# Fitting a two-helix minibinder to an MFS transporter

A single tryptophan stands out in this binding site, among phenylalanines, leucines and a scattering of polar side chains. It belongs to a major facilitator superfamily (MFS) transporter from Peribacillus, and the sequence used here may cover just one domain of that protein.

Target sequence: MKNKNYHYLIHSQNLAMLGMNMAFPFYLLFIKGVGTSYTQFGLAYGLFTVSSALFYLPLGKWQDRYPKHYFLMGHSFGMAFAFLWIPSISELWQVYLFQILFGCLGAVQKNSEKALLAEYTDTSKRGTMLGNYHFWTTIFSGLAIMGSGFLIDFFTIDYLFYISSAFLFGSGLFLWRIEVNENN

Starting binder, 68 residues: DKIKKLIQKIITQIATIFQYGEELEEIRKNPPTEENEKREKRTEFLLIVAIVKLVITLQELAEEIEDN

In silico complex, binder last:
Amino acid sequence: MKNKNYHYLIHSQNLAMLGMNMAFPFYLLFIKGVGTSYTQFGLAYGLFTVSSALFYLPLGKWQDRYPKHYFLMGHSFGMAFAFLWIPSISELWQVYLFQILFGCLGAVQKNSEKALLAEYTDTSKRGTMLGNYHFWTTIFSGLAIMGSGFLIDFFTIDYLFYISSAFLFGSGLFLWRIEVNENN
Amino acid sequence: DKIKKLIQKIITQIATIFQYGEELEEIRKNPPTEENEKREKRTEFLLIVAIVKLVITLQELAEEIEDN
């Protein structure tokens, strides 16, 4: 029950961290390449962060009323779909629009992750369970970042975004299983 | 024992991934004939499959460690 959902959460977030971090180093270079100045790069990254901050407040109210794993599914599938469109970005305004989208999705992931971890961990062993969760999701992040350099030697940047999208889609499928197990 | 077996499998899978990378480098040094392009695409596919297998084994290790 809680242990089963805890495992599904770990598996889903391992894939999500893998997908997001495999393409992330090249996404930053992509943002720099579309703009012509460091000011434009800073504004793009700032829009990401500010959008997250502004979105947290209404998000918190919405998550009090609805199952939180649906929000995390929305992040995984939303990012998967968005990553398919990144290779088509050619204008700065498209970068800014995607930065706002990613900021909002990032807020969803962070709030949902925290809330679900609190729900799926035992109070008596919460520290150990959180340590295990962060160990694995961080290992997948690190492997993704290191592996991305290896992969770009053999594949195009566009292809990395497509592979990342596939892993993010898989993350959403694991979260789908949480709902099935919870409702049975 | 099962954890040790999974760790050994991961090490082997990483070695296989690097081996396919080396094979791709060798294939790409050759002229772009129809046969060499076919070998390149096959090796690229096997590399992706090897990566997916590594991810699956890592997920199995994560589950096994939590259960023990």

All structures and outcomes here are computed, and none has been measured. In each round, a script makes one or more substitutions in the best design so far, and the variant is compared with that design.

The binder's first helix lies against the target's Phe150 and Phe154. Its second runs from the target's loop residue Phe155, across a hydrophobic stretch, to the region around Trp136, His7 and His11.

## The tryptophan and its neighbors

Round 1 makes A62M+E66Q near the end of the binder's second helix. Ala62 rests on the target's Trp136, while Glu66 lies against Tyr6 and His7 and hydrogen-bonds to Asn132. By the model's reckoning, the variant is a stronger binder than the starting design.

Met62 keeps the contact with Trp136 and also reaches the target's Ile10 and His11. Gln66 hydrogen-bonds to His7 and touches Asn132, letting go of Tyr6. Elsewhere, the binder's Glu63 meets His11, and its Ile48 loses touch with Tyr159. Methionine plausibly fills space that alanine leaves empty, though the two substitutions cannot be credited separately. Both are carried forward.

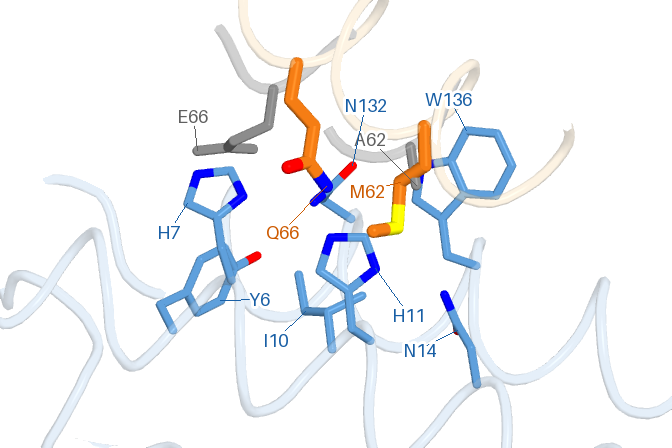
A62M+E66Q near the target's His7, Ile10, His11 and Trp136, with old side chains in gray, new ones in orange and target residues in blue. Only one of the repeated predictions is pictured each time, with dashes for its possible hydrogen bonds; the text follows the consensus of the predictions, so the two can differ.

## Around the Phe155 loop

Round 2 tries E40F+I48L, both in the second helix. The binder's Glu40 has no consistent contact with the target, and Ile48 sits against the target's Phe155 and Ile163. Should the binder carry this pair, its predicted affinity will hold about steady.

Phe40 only grazes the target's Phe154, and Leu48 keeps Ile163 but loses Phe155. The binder's Arg28 also leaves Phe154, moving its hydrogen bond to the backbone of Asp153. An added aromatic ring probably offers little when it hardly reaches the target. Neither substitution is kept.

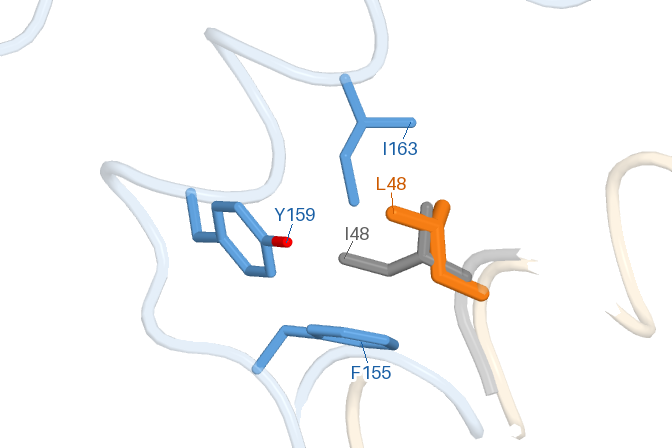
I48L beside the target's Phe155, Tyr159 and Ile163.

Round 3 tests R28Q+I48L. Arg28, in the binder's first helix, leans on the target's Phe154 and hydrogen-bonds to its backbone, while Ile48 touches Phe155 and Ile163. In predicted binding, the variant and the best design so far are roughly tied.

Gln28 merely brushes Asp153 and Phe154, and this time Leu48 holds both of isoleucine's partners. The two similar hydrophobic side chains appear interchangeable here. The pair is set aside.

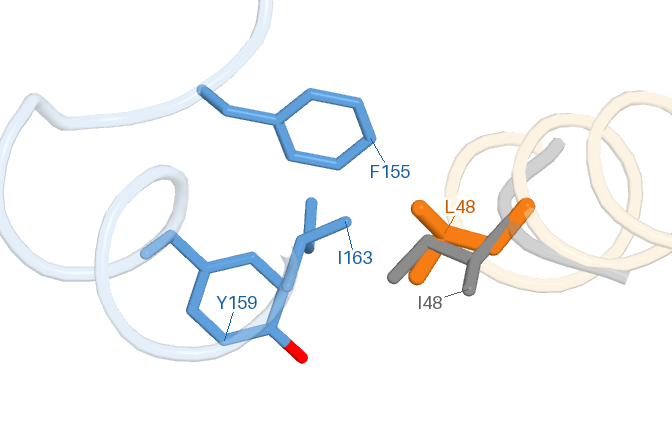
I48L with the target's Phe155, Tyr159 and Ile163 around it.

Round 4 combines E25R+E44Q+I65H. The binder's Glu25 lies on the target's Phe154, Glu44 on Phe155, and Ile65, at the far end of the interface, on Trp136. The model rates this variant a stronger binder than the best design so far.

Each new side chain keeps the old contact. Arg25 adds a salt bridge to the target's Asp153, and Gln44 adds a hydrogen bond to the backbone of Phe154. The binder's Arg28 also bonds to the backbone of Asp153, and Ile48 regains Tyr159. Replacing two glutamates plausibly suits a region with an acidic side chain and exposed backbone carbonyls, but no substitution is isolated. All three are carried forward.

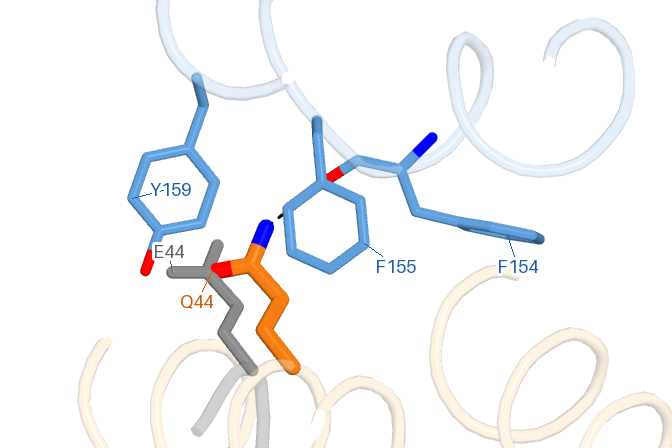
E44Q next to the target's Phe154, Phe155 and Tyr159.

## Along the second helix

Round 5 introduces I51E+L58R+H65A. The binder's Ile51 contacts the target's Leu151, Leu58 contacts Phe140, and His65 contacts Trp136. With these substitutions, affinity is expected to fall sharply.

The model finds no convincing placement for the variant, so there are no new contacts to read. Two charges now occupy positions that faced hydrophobic side chains, and alanine offers the tryptophan little surface. Any of these could contribute, and the variant is dropped.

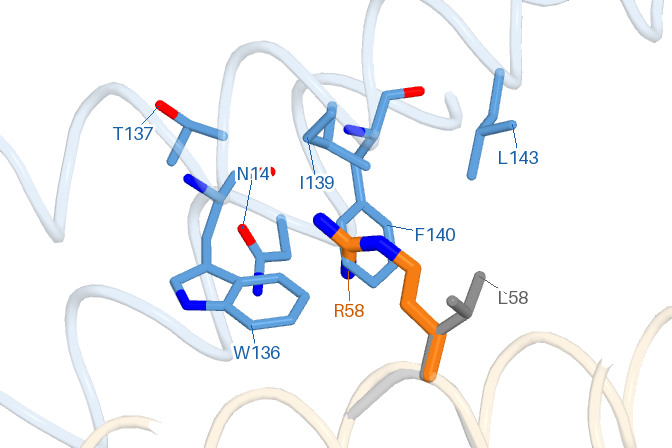
L58R, with the variant laid onto the earlier design's pose, near the target's Trp136, Phe140 and Leu143.

Round 6 makes L47W+Q59R. The binder's Leu47 nestles among the target's Phe150, Phe154 and Phe155. Gln59 hydrogen-bonds to His11, including its backbone, and to Asn14, while resting against His11 and Phe140. Set against the variant, the best design so far has a large advantage in predicted binding.

Again, no reliable pose emerges. Tryptophan may be too bulky for the phenylalanine cluster, and arginine is longer than glutamine and lacks its hydrogen-bond acceptor. The cause cannot be assigned to either, and both are discarded.

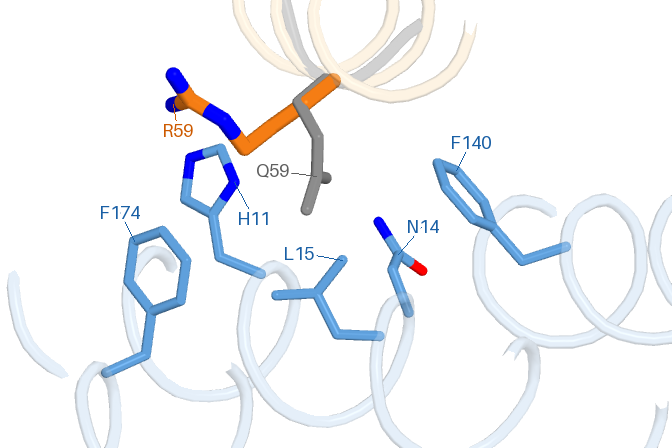
Q59R, with the variant overlaid on the earlier design's pose, beside the target's His11, Asn14 and Phe140.

Round 7 tries F18I+I48W+Q59N. The binder's Phe18 meets the target's Phe150, Ile48 touches Phe155, Tyr159 and Ile163, and Gln59 bonds to His11 and Asn14. By the model's estimate, the variant is a much weaker binder than the best design so far.

Ile18 scarcely reaches Phe150, and Trp48, despite its size, retains only Ile163. Asn59 still bonds to His11 and Asn14 but loses the bond to the His11 backbone. The fit seems to loosen in several places at once, and none of the substitutions is kept.

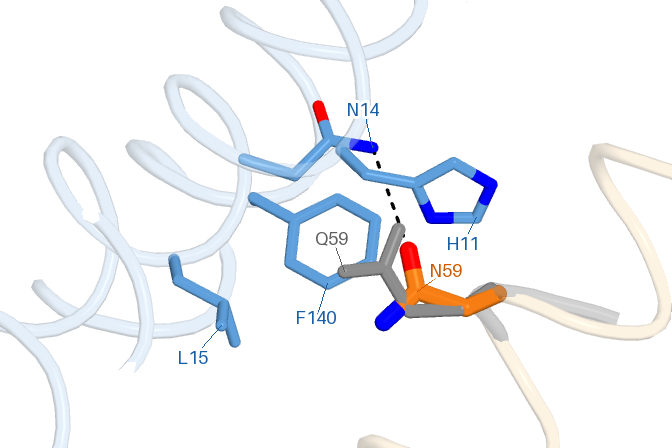
Q59N facing the target's His11, Asn14, Leu15 and Phe140.

## Phe154, Phe150 and the middle of the site

Round 8 makes L24P alone, where the leucine in the binder's first helix lies against the target's Phe154. Should the binder carry this proline, its predicted affinity will fall.

Pro24 still touches Phe154, but the binder's Arg28 no longer rests on that ring. Ile48 loses the target's Tyr159, while Ile51 picks up Phe167. Proline cannot donate the backbone hydrogen bond a helix needs, so it probably disturbs the helix and shifts its neighbors. Leucine stays.

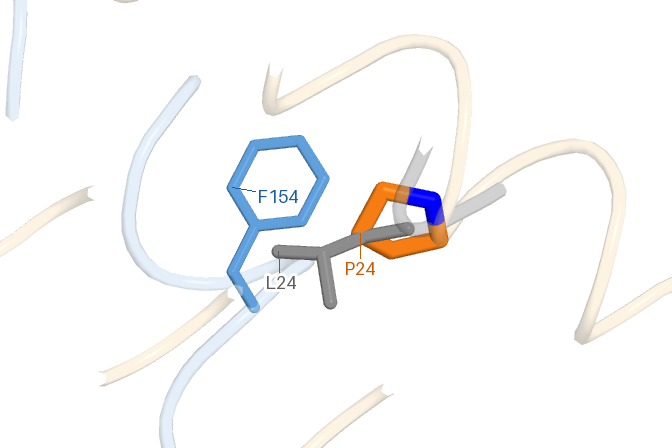
L24P against the target's Phe154.

Round 9 tests R28Q by itself. The binder's Arg28 now hydrogen-bonds to the backbone of the target's Asp153 and Phe154 and lies against Phe154. The computed comparison with the best design so far comes out about even.

Gln28 makes only glancing contact with those residues. Together with round 3, this suggests that arginine's hydrogen bonds add little, perhaps because water can satisfy these backbone groups nearly as well. With no gain from the change, Arg28 remains.

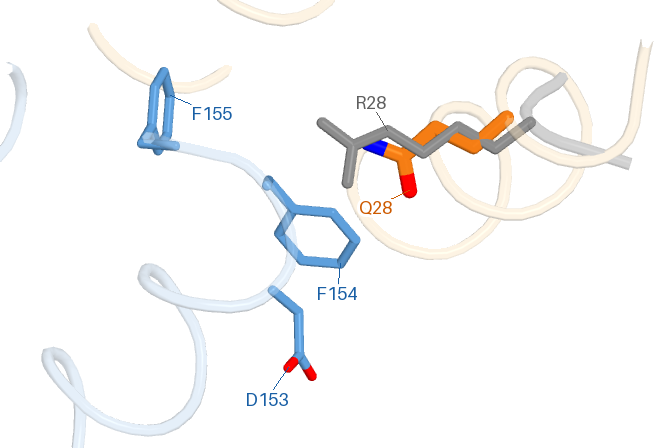
R28Q near the target's Asp153, Phe154 and Phe155.

Round 10 pairs R28D+Q59L. The binder's Arg28 bonds to the target's backbone at Asp153 and Phe154, and Gln59 bonds to His11 and Asn14. The model judges the variant a weaker binder than the best design so far.

Asp28 has no lasting contact with the target. Leu59 still lies against His11 and Phe140 but cannot hydrogen-bond through its side chain, and the binder's Glu63 loses contact with His7. Since the bonds from position 28 appear dispensable, those lost at 59 are a reasonable suspect. However, aspartate also brings a negative charge toward the target's Asp153. The pair is rejected.

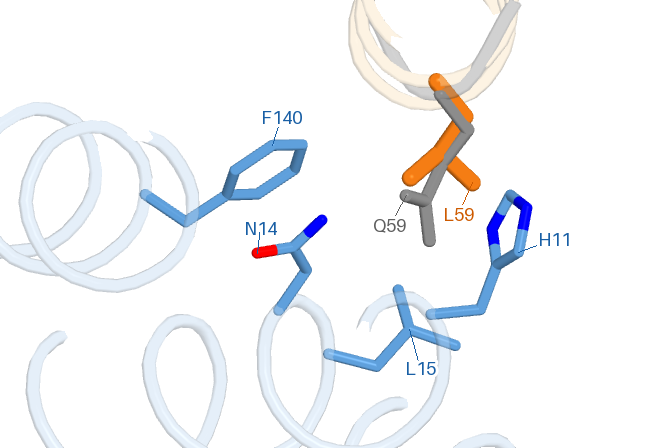
Q59L beside the target's His11, Asn14, Leu15 and Phe140.

Round 11 makes F18L, replacing the binder ring that meets the target's Phe150. With leucine there, affinity is expected to stay about the same.

The binder's new leucine also sits against Phe150. This contact apparently needs a hydrophobic side chain with enough reach, whether aromatic or not. Phe18 is retained.

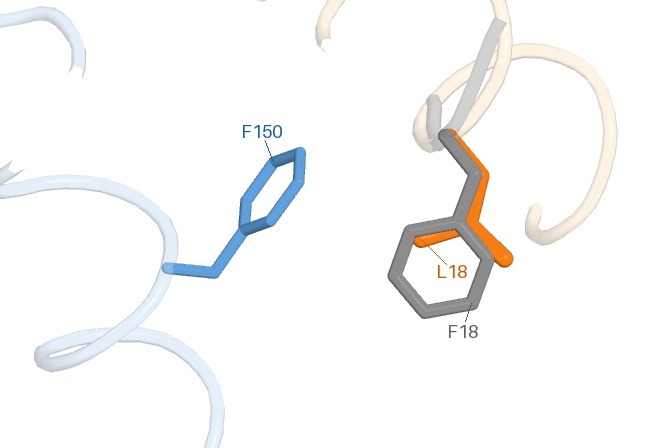
F18L against the target's Phe150.

Round 12 tries L58D, where the binder's leucine rests on the target's Phe140. In predicted binding, the advantage goes to the best design so far.

Asp58 still touches Phe140, so the contact survives while its chemistry changes. A carboxylate pressed against a nonpolar ring probably gives up water without gaining a polar partner. Leu58 stays.

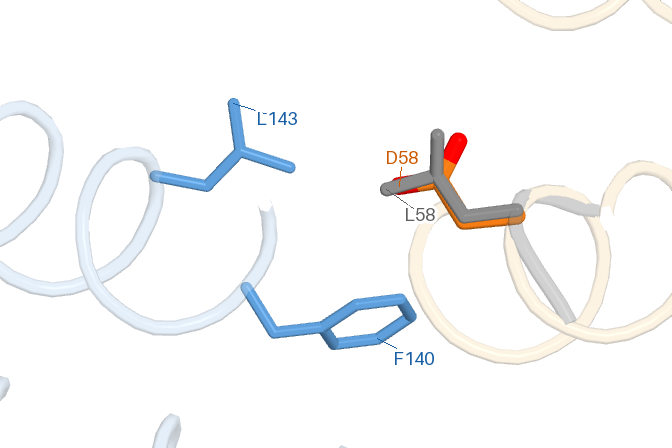
L58D near the target's Phe140 and Leu143.

Round 13 combines I17R+F18V+L47M. The binder's Ile17 and Phe18 both contact the target's Phe150, and Leu47 touches Phe150, Phe154 and Phe155. As modelled, the variant binds far more weakly than the best design so far.

Arg17 just skims Gly147 and Phe150, and Val18 hardly reaches Phe150. Met47 keeps all of leucine's partners, while the binder's Ile48 loses Tyr159. Uncovering Phe150 is the likeliest explanation, although the substitutions are not tested separately. None is carried forward.

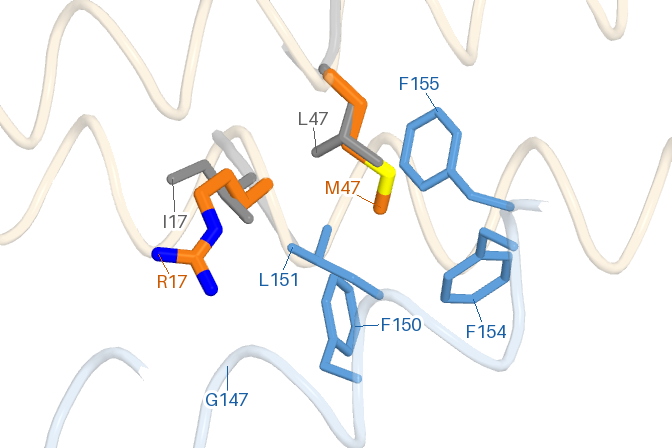
I17R and L47M among the target's Gly147, Phe150, Leu151, Phe154 and Phe155.

Round 14 introduces R28M+Q44K+V55R. The binder's Arg28 and Gln44 both bond to the target's backbone at Phe154, with Gln44 also touching Phe155. Val55 sits against the target's Leu18 and Phe167. Should the binder carry all three, its predicted affinity will drop steeply.

The model cannot place this variant with confidence. A long, charged arginine seems a poor match for valine's hydrophobic surroundings, but the other substitutions may contribute too. The variant is dropped.

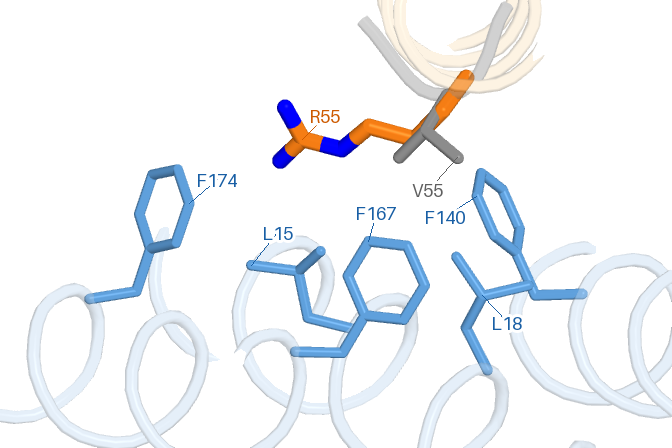
V55R amid the target's Leu15, Leu18, Phe140, Phe167 and Phe174.

Round 15 makes L58M, again at the binder leucine facing the target's Phe140. Computed binding is roughly a tie with the best design so far.

Met58 keeps Phe140 and extends to Leu143, while the binder's Ile48 loses Tyr159. Read alongside the aspartate result, this suggests that position 58 needs hydrophobic character more than one exact shape. Leucine is retained.

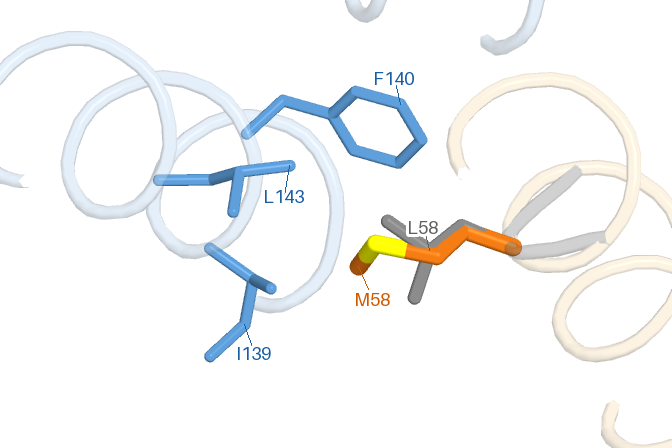
L58M alongside the target's Ile139, Phe140 and Leu143.

## Beside Tyr6 and His7

Round 16 tests Q66I. The binder's Gln66 hydrogen-bonds to the target's His7 and lies against both His7 and Asn132. By the model's reckoning, the variant is a stronger binder than the best design so far.

Ile66 gives up the hydrogen bond and the Asn132 contact, and settles against Tyr6 and His7. Next door, the binder's His65 gains a hydrogen bond to Trp136. The starting glutamate also reached Tyr6 and His7, so the benefit probably comes from offering those rings a nonpolar surface, perhaps helped by the new bond. Q66I is kept.

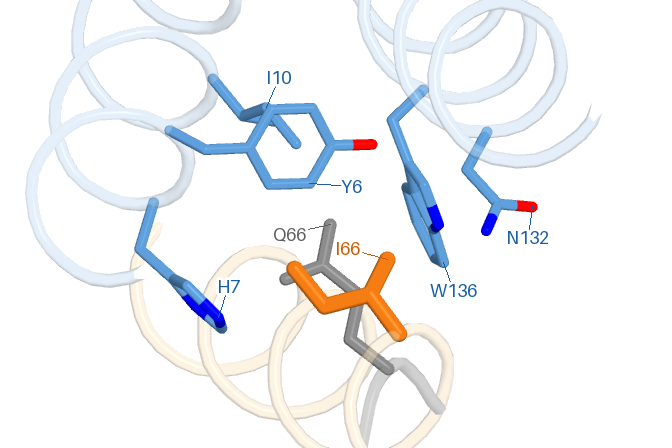
Q66I near the target's Tyr6, His7, Ile10, Asn132 and Trp136.

## What this target wants from a binder

The best design overall comes from round 16 and differs from the start by E25R+E44Q+A62M+I65H+E66I. It is predicted to bind far better than the starting design, and the model is confident of its interface.

Final binder: DKIKKLIQKIITQIATIFQYGEELREIRKNPPTEENEKREKRTQFLLIVAIVKLVITLQELMEEHIDN

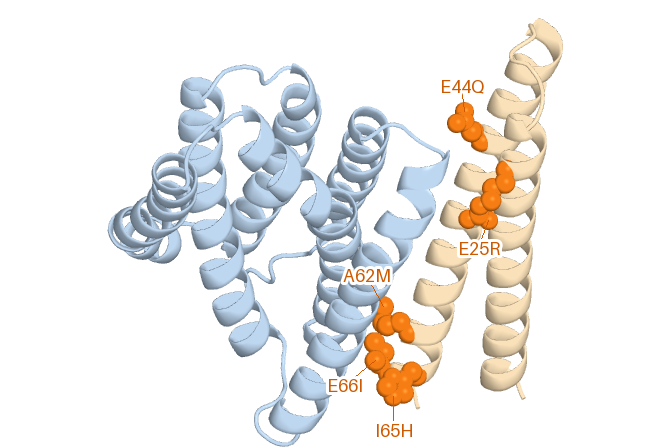
The whole final complex, with the target in pale blue, the binder in pale orange and side chains that differ from the start as orange spheres.

The predictions favor a hydrophobic binder face along the middle of the site. Positions 17 and 18 cover the target's Phe150, with phenylalanine or leucine serving at 18. Leu24 and Leu47 meet Phe154, and isoleucine or leucine suits 48 near Ile163. Ile51 and Val55 continue the strip to position 58, where leucine or methionine meets Phe140.

Near the target's Trp136 and its first helix, the favored binder has Leu61, Met62, His65 and Ile66, with isoleucine the one gain shown by a lone substitution. Its polar residues have specific partners: Arg25 pairs with the target's Asp153, Gln44 with the Phe154 backbone, Glu63 with His7 and His11, and Gln59 with His11 and Asn14. Every variant replacing Gln59 is predicted to bind worse, though each carries other changes. Position 28 accepts arginine or glutamine.

The predictions argue most directly against proline at binder position 24 and aspartate at 58. With less certainty, because the evidence comes from combined substitutions, they also disfavor charges at 17, 51 and 55, arginine at 58, tryptophan at 47 or 48, and valine or isoleucine at 18.